# Fitting a nanobody to the helical face of an Hpt domain

The helical face of the Hpt domain-containing protein from Parvularcula posed a mixed chemical problem. Nonpolar side chains lay beside a run of glutamates, with glycine, serine and asparagine nearby. A binder covering such a surface has to bury the greasy parts while compensating any polar groups it strips of water.

Target sequence: MGQIIDDEQITMLVQGAGVEAVIPILEAYWESNDELTAALEKGISAESPTDIAATAHGLKGSSANLGAMLVADRAKEIELAAKSGDLNMVRELFQKLPKDIAETRTAFDAIIESAAA

Starting nanobody (VHH): QVQLVEYGGGSVQAGGYLRLSCVASGSISIFNYMGWYRQAPGKERELVASITRFGNTRYADSVKGRFTISRDNAKNTVYLQMNSLKPEDTAVYYCAAVHIADDFSLYWGQGTQVTVSS

Folding the sequences together gives this model.
């Protein structure tokens, strides 16, 4: 079980741009996350390892860039399973993703609340 | 190199209107976030309005109902329509934009002056 978030990037954003800038940036991340998760589900339904791997790769990158490490790690597992053609493993890992996202959202919300105080 | 350039600032009487635009150059990626901030002399910079790639908007309470943010993703351009302007809207207005997916980057423009006279 890995780290839920690495707060280094969010802390640097708060210092450089202020917390008021970080809130809408996180909202933009959640919108991107929703888009990529929907695309991932679509690739799984289409049984397309290529589409799954490409989408998971994008989710991994955007998540790692903001320090969303739990989501990034899950996305990496999905990417690797897709590249090996193991669609059953992809489905199993994808079912865990909503909980990973919820935990990550809670962790980011806590950091923002603390920085705003 | 990505550069943000603001246009449309100027002087106007109270009750008037201005339309700001911010054009991004040097990028082919659609920004996940674009926004407008302002800073009046002696005050801290504040968020005025922001818009995400999918059109979700936020506004400062002081401008709700008077200002409208919009974007044109094909042109990497964000707009701020400012209606019913008040002297307290006087500030330097800055554009900001964010990429998340490739190389996380936050960009700022140089700012454009808006002056609202009584």
């Amino acid at each position: 079980m890995g780290q839920i978030i690495d707060d280094e990037q969010i802390t640097m954003l708060v210092q450089g741009a202020g917390v008021e800038a970080v809130i809408p940036i996180l909202e933009a991340y959640w919108e991107s996350n929703d888009e990529l998760t929907a695309a991932l589900e679509k690739g799984i339904s289409a049984e397309s390892p290529t589409d799954i791997a490409a989408t998971a790769h994008g989710l991994k990158g955007s998540s790692a860039n903001l320090g969303a490490m739990l989501v990034a790690d899950r996305a990496k597992e999905i990417e690797l399973a897709a590249k090996s053609g193991d669609l059953n493993m992809v489905r199993e890992l994808f079912q865990k993703l909503p909980k990973d996202i919820a935990e990550t959202r809670t962790a980011f919300d806590a950091i923002i609340e603390s920085a705003a105080a | 190199q990505v550069q943000l350039v603001e246009y449309g600032g100027g002087s106007v009487q109270a009750g008037g209107y201005l339309r700001l635009s911010c054009v991004a150059s040097g990028s082919i990626s659609i920004f996940n976030y674009m926004g407008w901030y302002r800073q009046a002399p002696g005050k801290e910079r504040e968020l005025v309005a922001s818009i995400t790639r999918f059109g979700n908007t936020r506004y400062a309470d002081s401008v709700k109902g008077r200002f409208t943010i919009s974007r044109d993703n094909a042109k990497n351009t964000v707009y701020l329509q400012m209606n019913s302007l008040k002297p307290e809207d006087t500030a330097v207005y800055y554009c900001a934009a964010v990429h998340i997916a490739d190389d996380f980057s936050l960009y700022w423009g140089q700012g454009t002056q808006v002056t609202v006279s009584s």

Every structure and binding verdict here came from computation, not experiment. At each step, a script applied mutations to the best design so far. All mutations were in the binder, and target residues are identified as such.

## 1. Phe104Thr

For Phe104Thr, the predicted binding verdict was strongly unfavorable. In CDR3, the phenylalanine had rested against target Gln9, Leu13, Ile25, Asn65 and Leu66. With threonine, the binder could not be placed reliably. A small polar side chain probably could not span this largely nonpolar patch, and the starting design stayed.

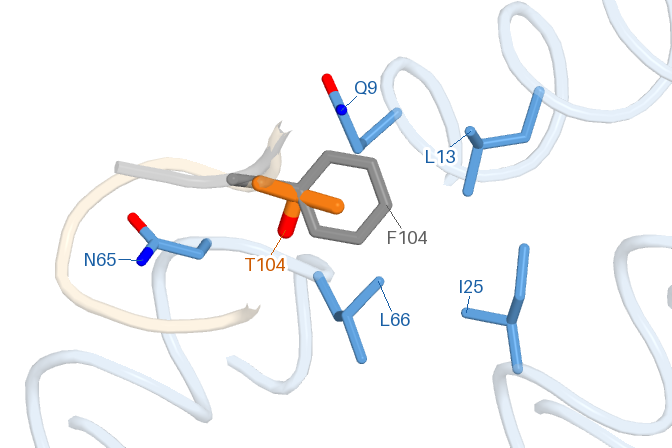
Phe104Thr laid onto the earlier pose, with the old side chain gray, the new one orange, and target Gln9, Leu13, Ile25, Asn65 and Leu66 blue. These views use one predicted model apiece and draw its polar contacts as dashes; the text counts only contacts that most of the models share.

## 2. Ser50Thr + Arg58Phe + Asp103Ser

Ser50Thr + Arg58Phe + Asp103Ser seemed to diminish predicted affinity sharply and was dropped. Arg58 in CDR2 had formed a salt bridge with target Glu27, while Ser50 and Asp103 only grazed target Pro24 and Asn65, respectively. Putting a phenyl ring beside the acid may have hurt, but no trustworthy complex emerged, and the mutations could not be judged separately.

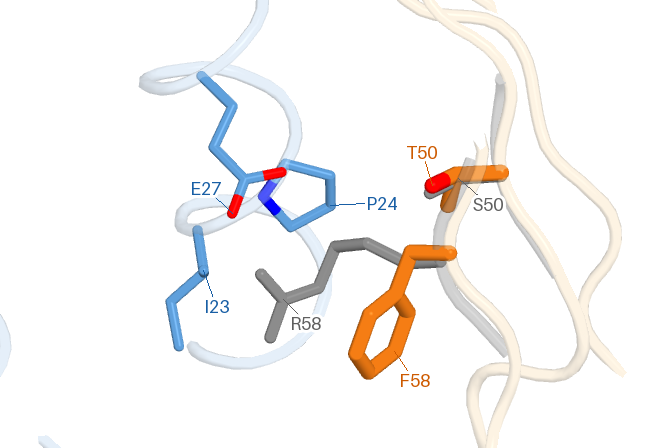
Arg58Phe and Ser50Thr laid onto the earlier pose, with target Ile23, Pro24 and Glu27.

## 3. Ala101Gln + Leu106Pro

In the model, Ala101Gln + Leu106Pro left the binder better at binding the target. Both CDR3 positions had made only marginal contact. Gln101 now hydrogen-bonded to the backbone of target Gly58 and, through its own backbone, to target Asn65, while Pro106 brushed target Leu13. Glycine leaves its backbone accessible to a long amide, and proline can stiffen a loop, so either might have helped. Both were carried forward.

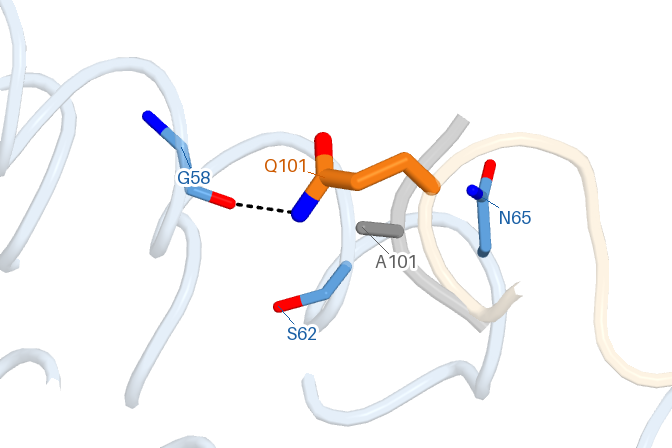
Ala101Gln with target Gly58, Ser62 and Asn65.

## 4. Phe54Tyr + Asn56Ser + Arg58Lys

The computed verdict on Phe54Tyr + Asn56Ser + Arg58Lys was strongly unfavorable. These CDR2 residues had lined the acidic stretch: Phe54 against target Glu31 and Glu35, Asn56 hydrogen-bonded to that same Glu31, and Arg58 paired with target Glu27. Even conservative changes alter reach and bonding geometry, but without a dependable pose the cause remained unclear. None was kept.

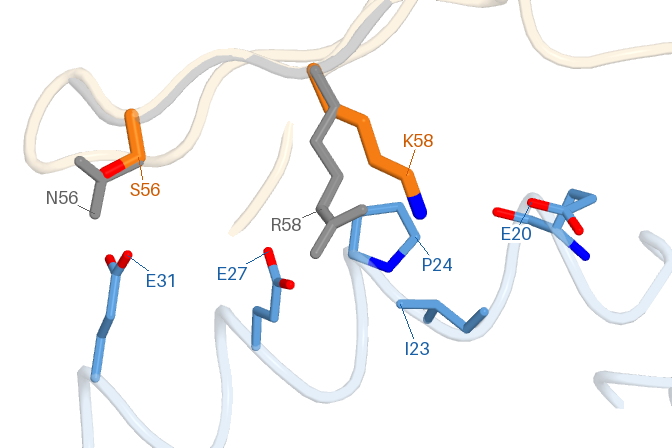
Arg58Lys and Asn56Ser laid onto the earlier pose, with target Glu20, Ile23, Pro24, Glu27 and Glu31.

## 5. Arg58Lys + Gln101Leu

Arg58Lys + Gln101Leu appeared to reduce modelled affinity greatly and was discarded. Lysine retained the charge that had paired with target Glu27, though with less reach, and leucine lacked the amide that had bonded to target Gly58. The binder's placement was again uncertain, so neither mutation could be singled out.

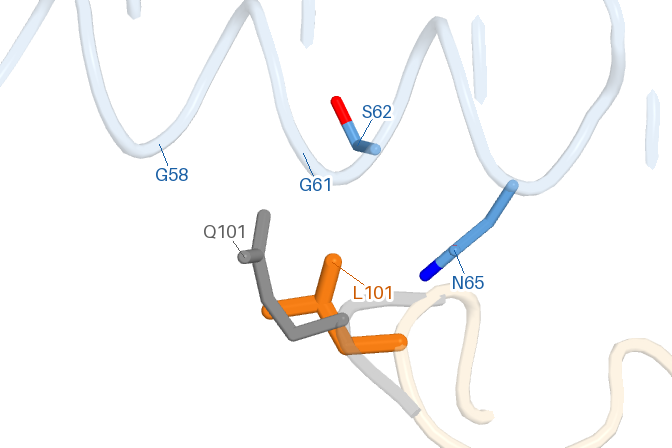
Gln101Leu with target Gly58, Gly61, Ser62 and Asn65.

## 6. Tyr33Phe

As modelled, Tyr33Phe made the nanobody far better at binding, and it was kept. The CDR1 ring lay on target Pro24 and Ile25 with or without its hydroxyl. The new contacts were in the framework: Tyr37 shifted from target Ala21 to Ala17, bonding to the latter's backbone, and the backbone of Leu47 bonded to target Glu20. Removing a polar group near a nonpolar patch plausibly let the binder seat more comfortably.

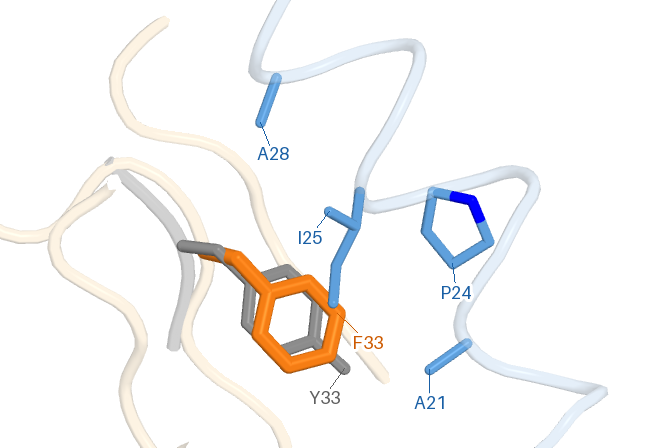
Tyr33Phe with target Ala21, Pro24, Ile25 and Ala28.

## 7. Asn32Asp + Phe104Trp

For Asn32Asp + Phe104Trp, the binding prediction was strongly unfavorable. Binder position 32 stayed at the fringe of target Ala28 and Ser32. Tryptophan reached target Leu13 and bonded to the backbone of target Asn65, but left target Ile25, and Gln101 lost its bond to target Gly58. The larger ring may have displaced CDR3, or the aspartate may have been repelled by the acidic surface. Both were dropped.

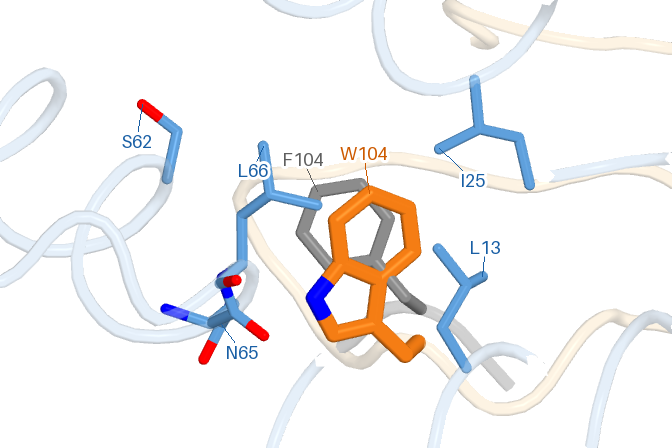
Phe104Trp with target Leu13, Ile25, Ser62, Asn65 and Leu66.

## 8. Phe54Gly

Phe54Gly seemed to enhance predicted affinity and joined the best design so far. The ring's contacts with target Glu31 and Glu35 disappeared, but the backbone hydrogen bond to Glu31 survived, and Phe104 gained contact with target Tyr29. An aromatic ring probably earned little by covering carboxylates that prefer water, and glycine may also have eased the CDR2 turn.

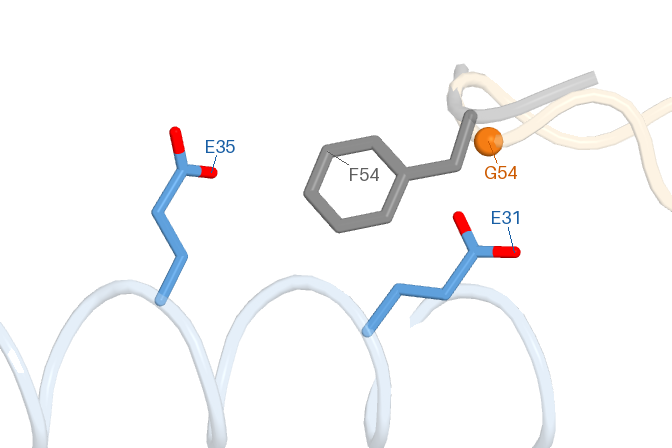
Phe54Gly with target Glu31 and Glu35.

## 9. Ile100Leu

In the model, Ile100Leu left the binder far worse at binding and was rejected. This CDR3 residue traded contact with target Ser62 for Tyr29 while keeping its backbone bond to target Asn65. Phe104 exchanged target Tyr29 for Leu13, and Asn56 lost its bond to target Glu31. Moving the side chain's branch point apparently disturbed the fit well beyond the residue itself.

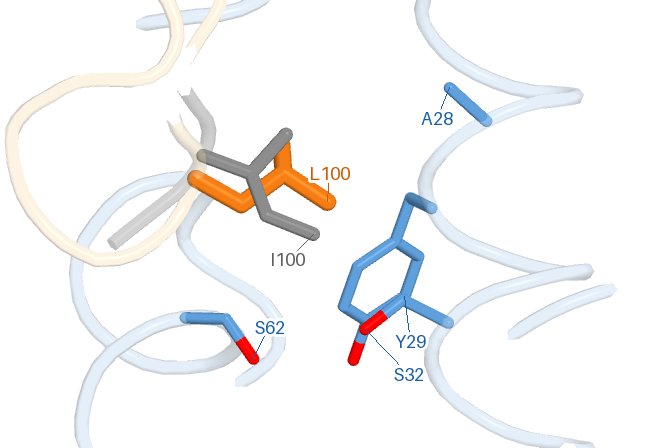
Ile100Leu with target Ala28, Tyr29, Ser32 and Ser62.

## 10. Arg58His + Val98Ile + Asp103Ser

The predicted verdict on Arg58His + Val98Ile + Asp103Ser was favorable, and all three went forward. His58 stayed against target Pro24 but gave up the salt bridge to target Glu27, which Asn56 now hydrogen-bonded. Ile98 pressed on target Ile25, where valine had scarcely reached, and Ser103 remained peripheral to target Asn65. The credit could not be divided, but the salt bridge was evidently dispensable in this setting.

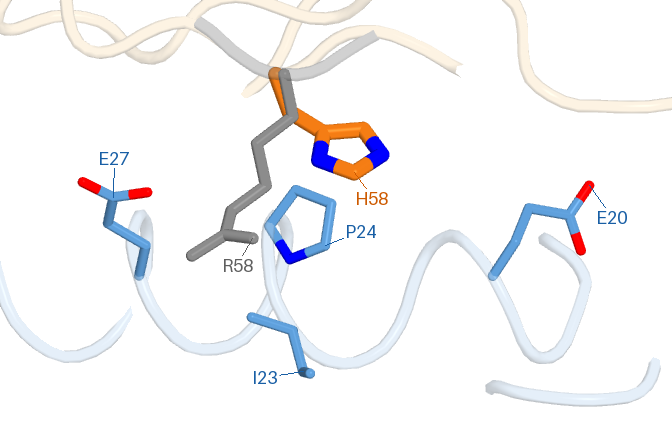
Arg58His with target Glu20, Ile23, Pro24 and Glu27.

## 11. Arg53His

Arg53His seemed to leave computed affinity about intact. The CDR2 salt bridge to target Glu35 gave way to a glancing contact with target Glu31, and Asn56 let go of target Glu27. The contacts did not explain why this cost so little, although exposed salt bridges often contribute only modestly. With no clear gain, Arg53 stayed.

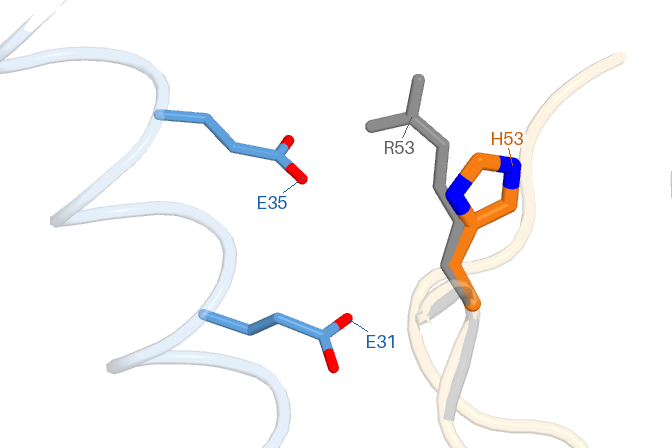
Arg53His with target Glu31 and Glu35.

## 12. Phe33Met + Gly54Asn

As modelled, Phe33Met + Gly54Asn made a much poorer binder and was dropped. Where the ring had covered target Pro24 and Ile25, methionine only skimmed target Ile25 and Ala28. Asn54 added contact with target Glu31, but the framework bonds to target Ala17 and Glu20 vanished. Loss of the flat ring was a plausible cause, though it was not tested alone.

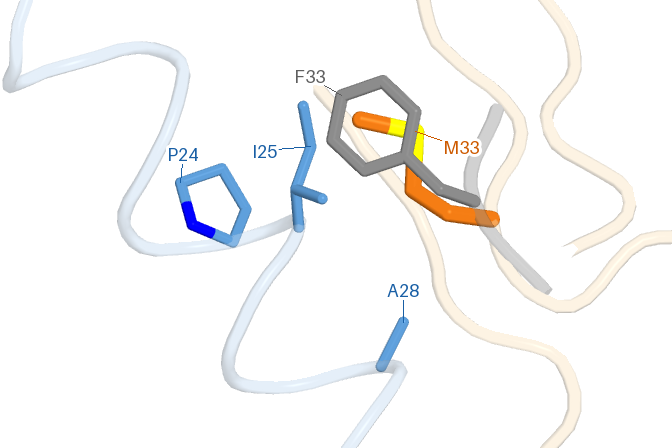
Phe33Met with target Pro24, Ile25 and Ala28.

## 13. Asn32Tyr + Phe33Leu

For Asn32Tyr + Phe33Leu, the computed verdict was strongly unfavorable. Tyr32 reached further than asparagine, resting on target Ser32 and bonding to target Glu35, and Leu33 still met target Pro24 and Ile25. Yet the framework again lost its bonds to target Ala17 and Glu20, suggesting that touching the same residues did not ensure the same seating. Neither mutation was kept.

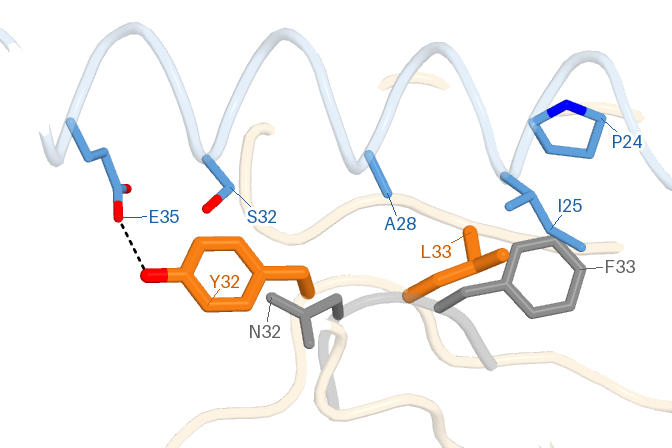
Phe33Leu and Asn32Tyr with target Pro24, Ile25, Ala28, Ser32 and Glu35.

## 14. Asn32Tyr

Asn32Tyr alone appeared to diminish predicted affinity severely, so Asn32 stayed. Tyrosine again engaged target Ser32 and Glu35, but Asn56 lost target Glu27 and Gln101 lost its bond to target Gly58. Bulk here may have pushed the neighboring loops out of position. The framework bonds survived, which pointed to Phe33Leu as the source of their loss in step 13.

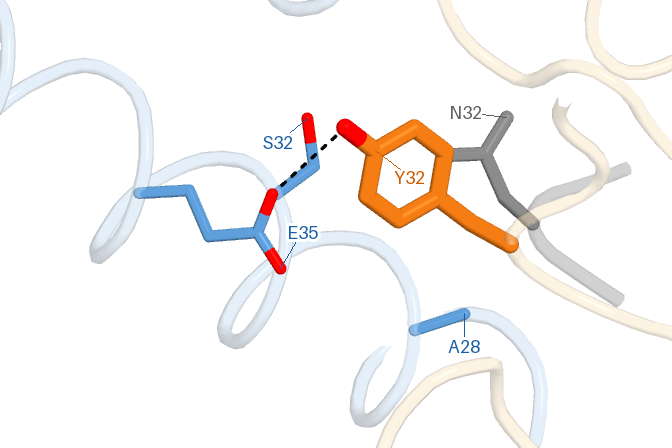
Asn32Tyr with target Ala28, Ser32 and Glu35.

## 15. Thr52Ala + Gly54Asn + Gln101Leu

In the model, Thr52Ala + Gly54Asn + Gln101Leu left binding far weaker and was discarded. Thr52 had nestled against target Glu27, Ala28 and Glu31, hydrogen-bonding to the last; alanine hardly reached it. Asn54 leaned on target Glu31, while Asn56 lost its bonds to both glutamates. Leu101 touched target Gly58 and Ser62 without glutamine's hydrogen bonds. Polar losses in both loops probably added up.

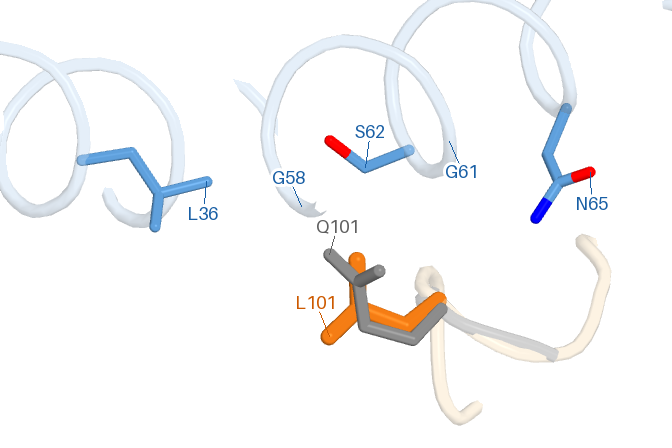
Gln101Leu with target Leu36, Gly58, Gly61, Ser62 and Asn65.

## 16. Ser50Leu

The binding prediction for Ser50Leu was strongly unfavorable, and serine stayed. It had only brushed target Pro24, whereas leucine lay against both Pro24 and target Ala21. In exchange, Phe33 lost that proline and Leu47 lost target Glu20 and Ala21. The leucine seemed to crowd out neighbors that already occupied the surface.

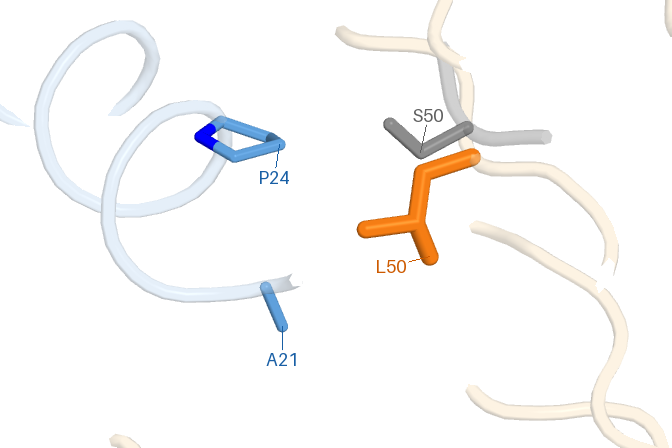
Ser50Leu with target Ala21 and Pro24.

## 17. Ile100Leu

Ile100Leu, now alongside the mutations from step 10, seemed to diminish modelled affinity, though less severely than before. Leucine kept isoleucine's contacts with target Tyr29 and Ser62 and added target Ala28 and Leu66. However, Phe104 left target Ile25 and Tyr29 while gaining target Met12, and Gln101 lost its bond to target Gly58. Leucine again appeared to fit at its neighbors' expense, and Ile100 stayed.

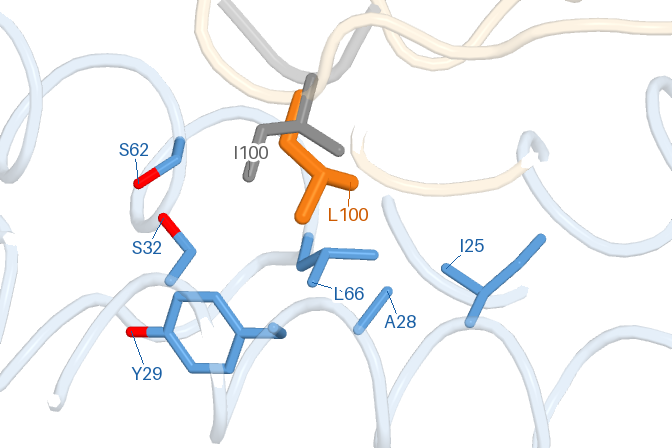
Ile100Leu with target Ile25, Ala28, Tyr29, Ser32, Ser62 and Leu66.

## What this target wanted from a binder

The best design overall came from step 10 and was predicted to bind far better than the start. It carried Tyr33Phe + Phe54Gly + Arg58His + Val98Ile + Ala101Gln + Asp103Ser + Leu106Pro, and its interface was modelled with confidence.

Final sequence: QVQLVEYGGGSVQAGGYLRLSCVASGSISIFNFMGWYRQAPGKERELVASITRGGNTHYADSVKGRFTISRDNAKNTVYLQMNSLKPEDTAVYYCAAIHIQDSFSPYWGQGTQVTVSS

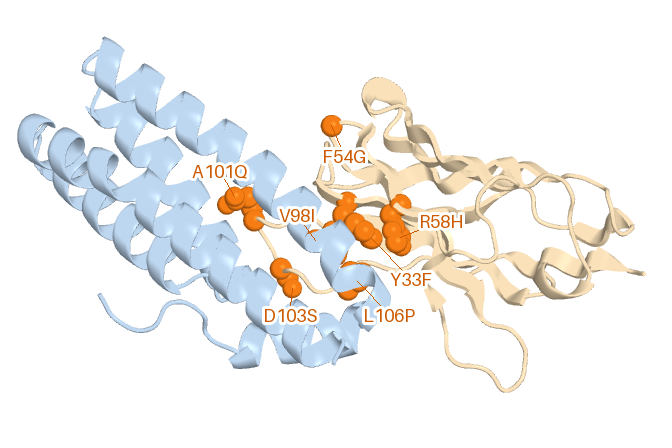
The final complex, with the target pale blue, the binder pale orange and side chains that differ from the start as orange spheres.

The predictions favored a closely fitted nonpolar center. Binder Phe33 covered target Pro24 and Ile25, supported by His58 and Ile98. The β-branched Ile100 met target Tyr29 and Ser62, and Phe104 spanned target Leu13, Ile25, Tyr29, Asn65 and Leu66. At both 33 and 104, designs with a plain phenyl ring fared best.

Around that center, the favored designs made hydrogen bonds: framework Tyr37 and Leu47 to target Ala17 and Glu20, Gln101 to target Gly58, and the CDR3 backbone to target Asn65. Facing target Glu27 and Glu31, they used the short polar Thr52 and Asn56, with glycine preferred over phenylalanine at binder position 54. Salt bridges appeared less important than the acidic surface suggested.

The predictions argued against tyrosine at binder position 32, leucine at 50 or 100, and threonine at 104. Apart from that threonine, each made new contacts of its own while established ones disappeared, so the models favored side chains that fitted the target and also left their neighbors in place.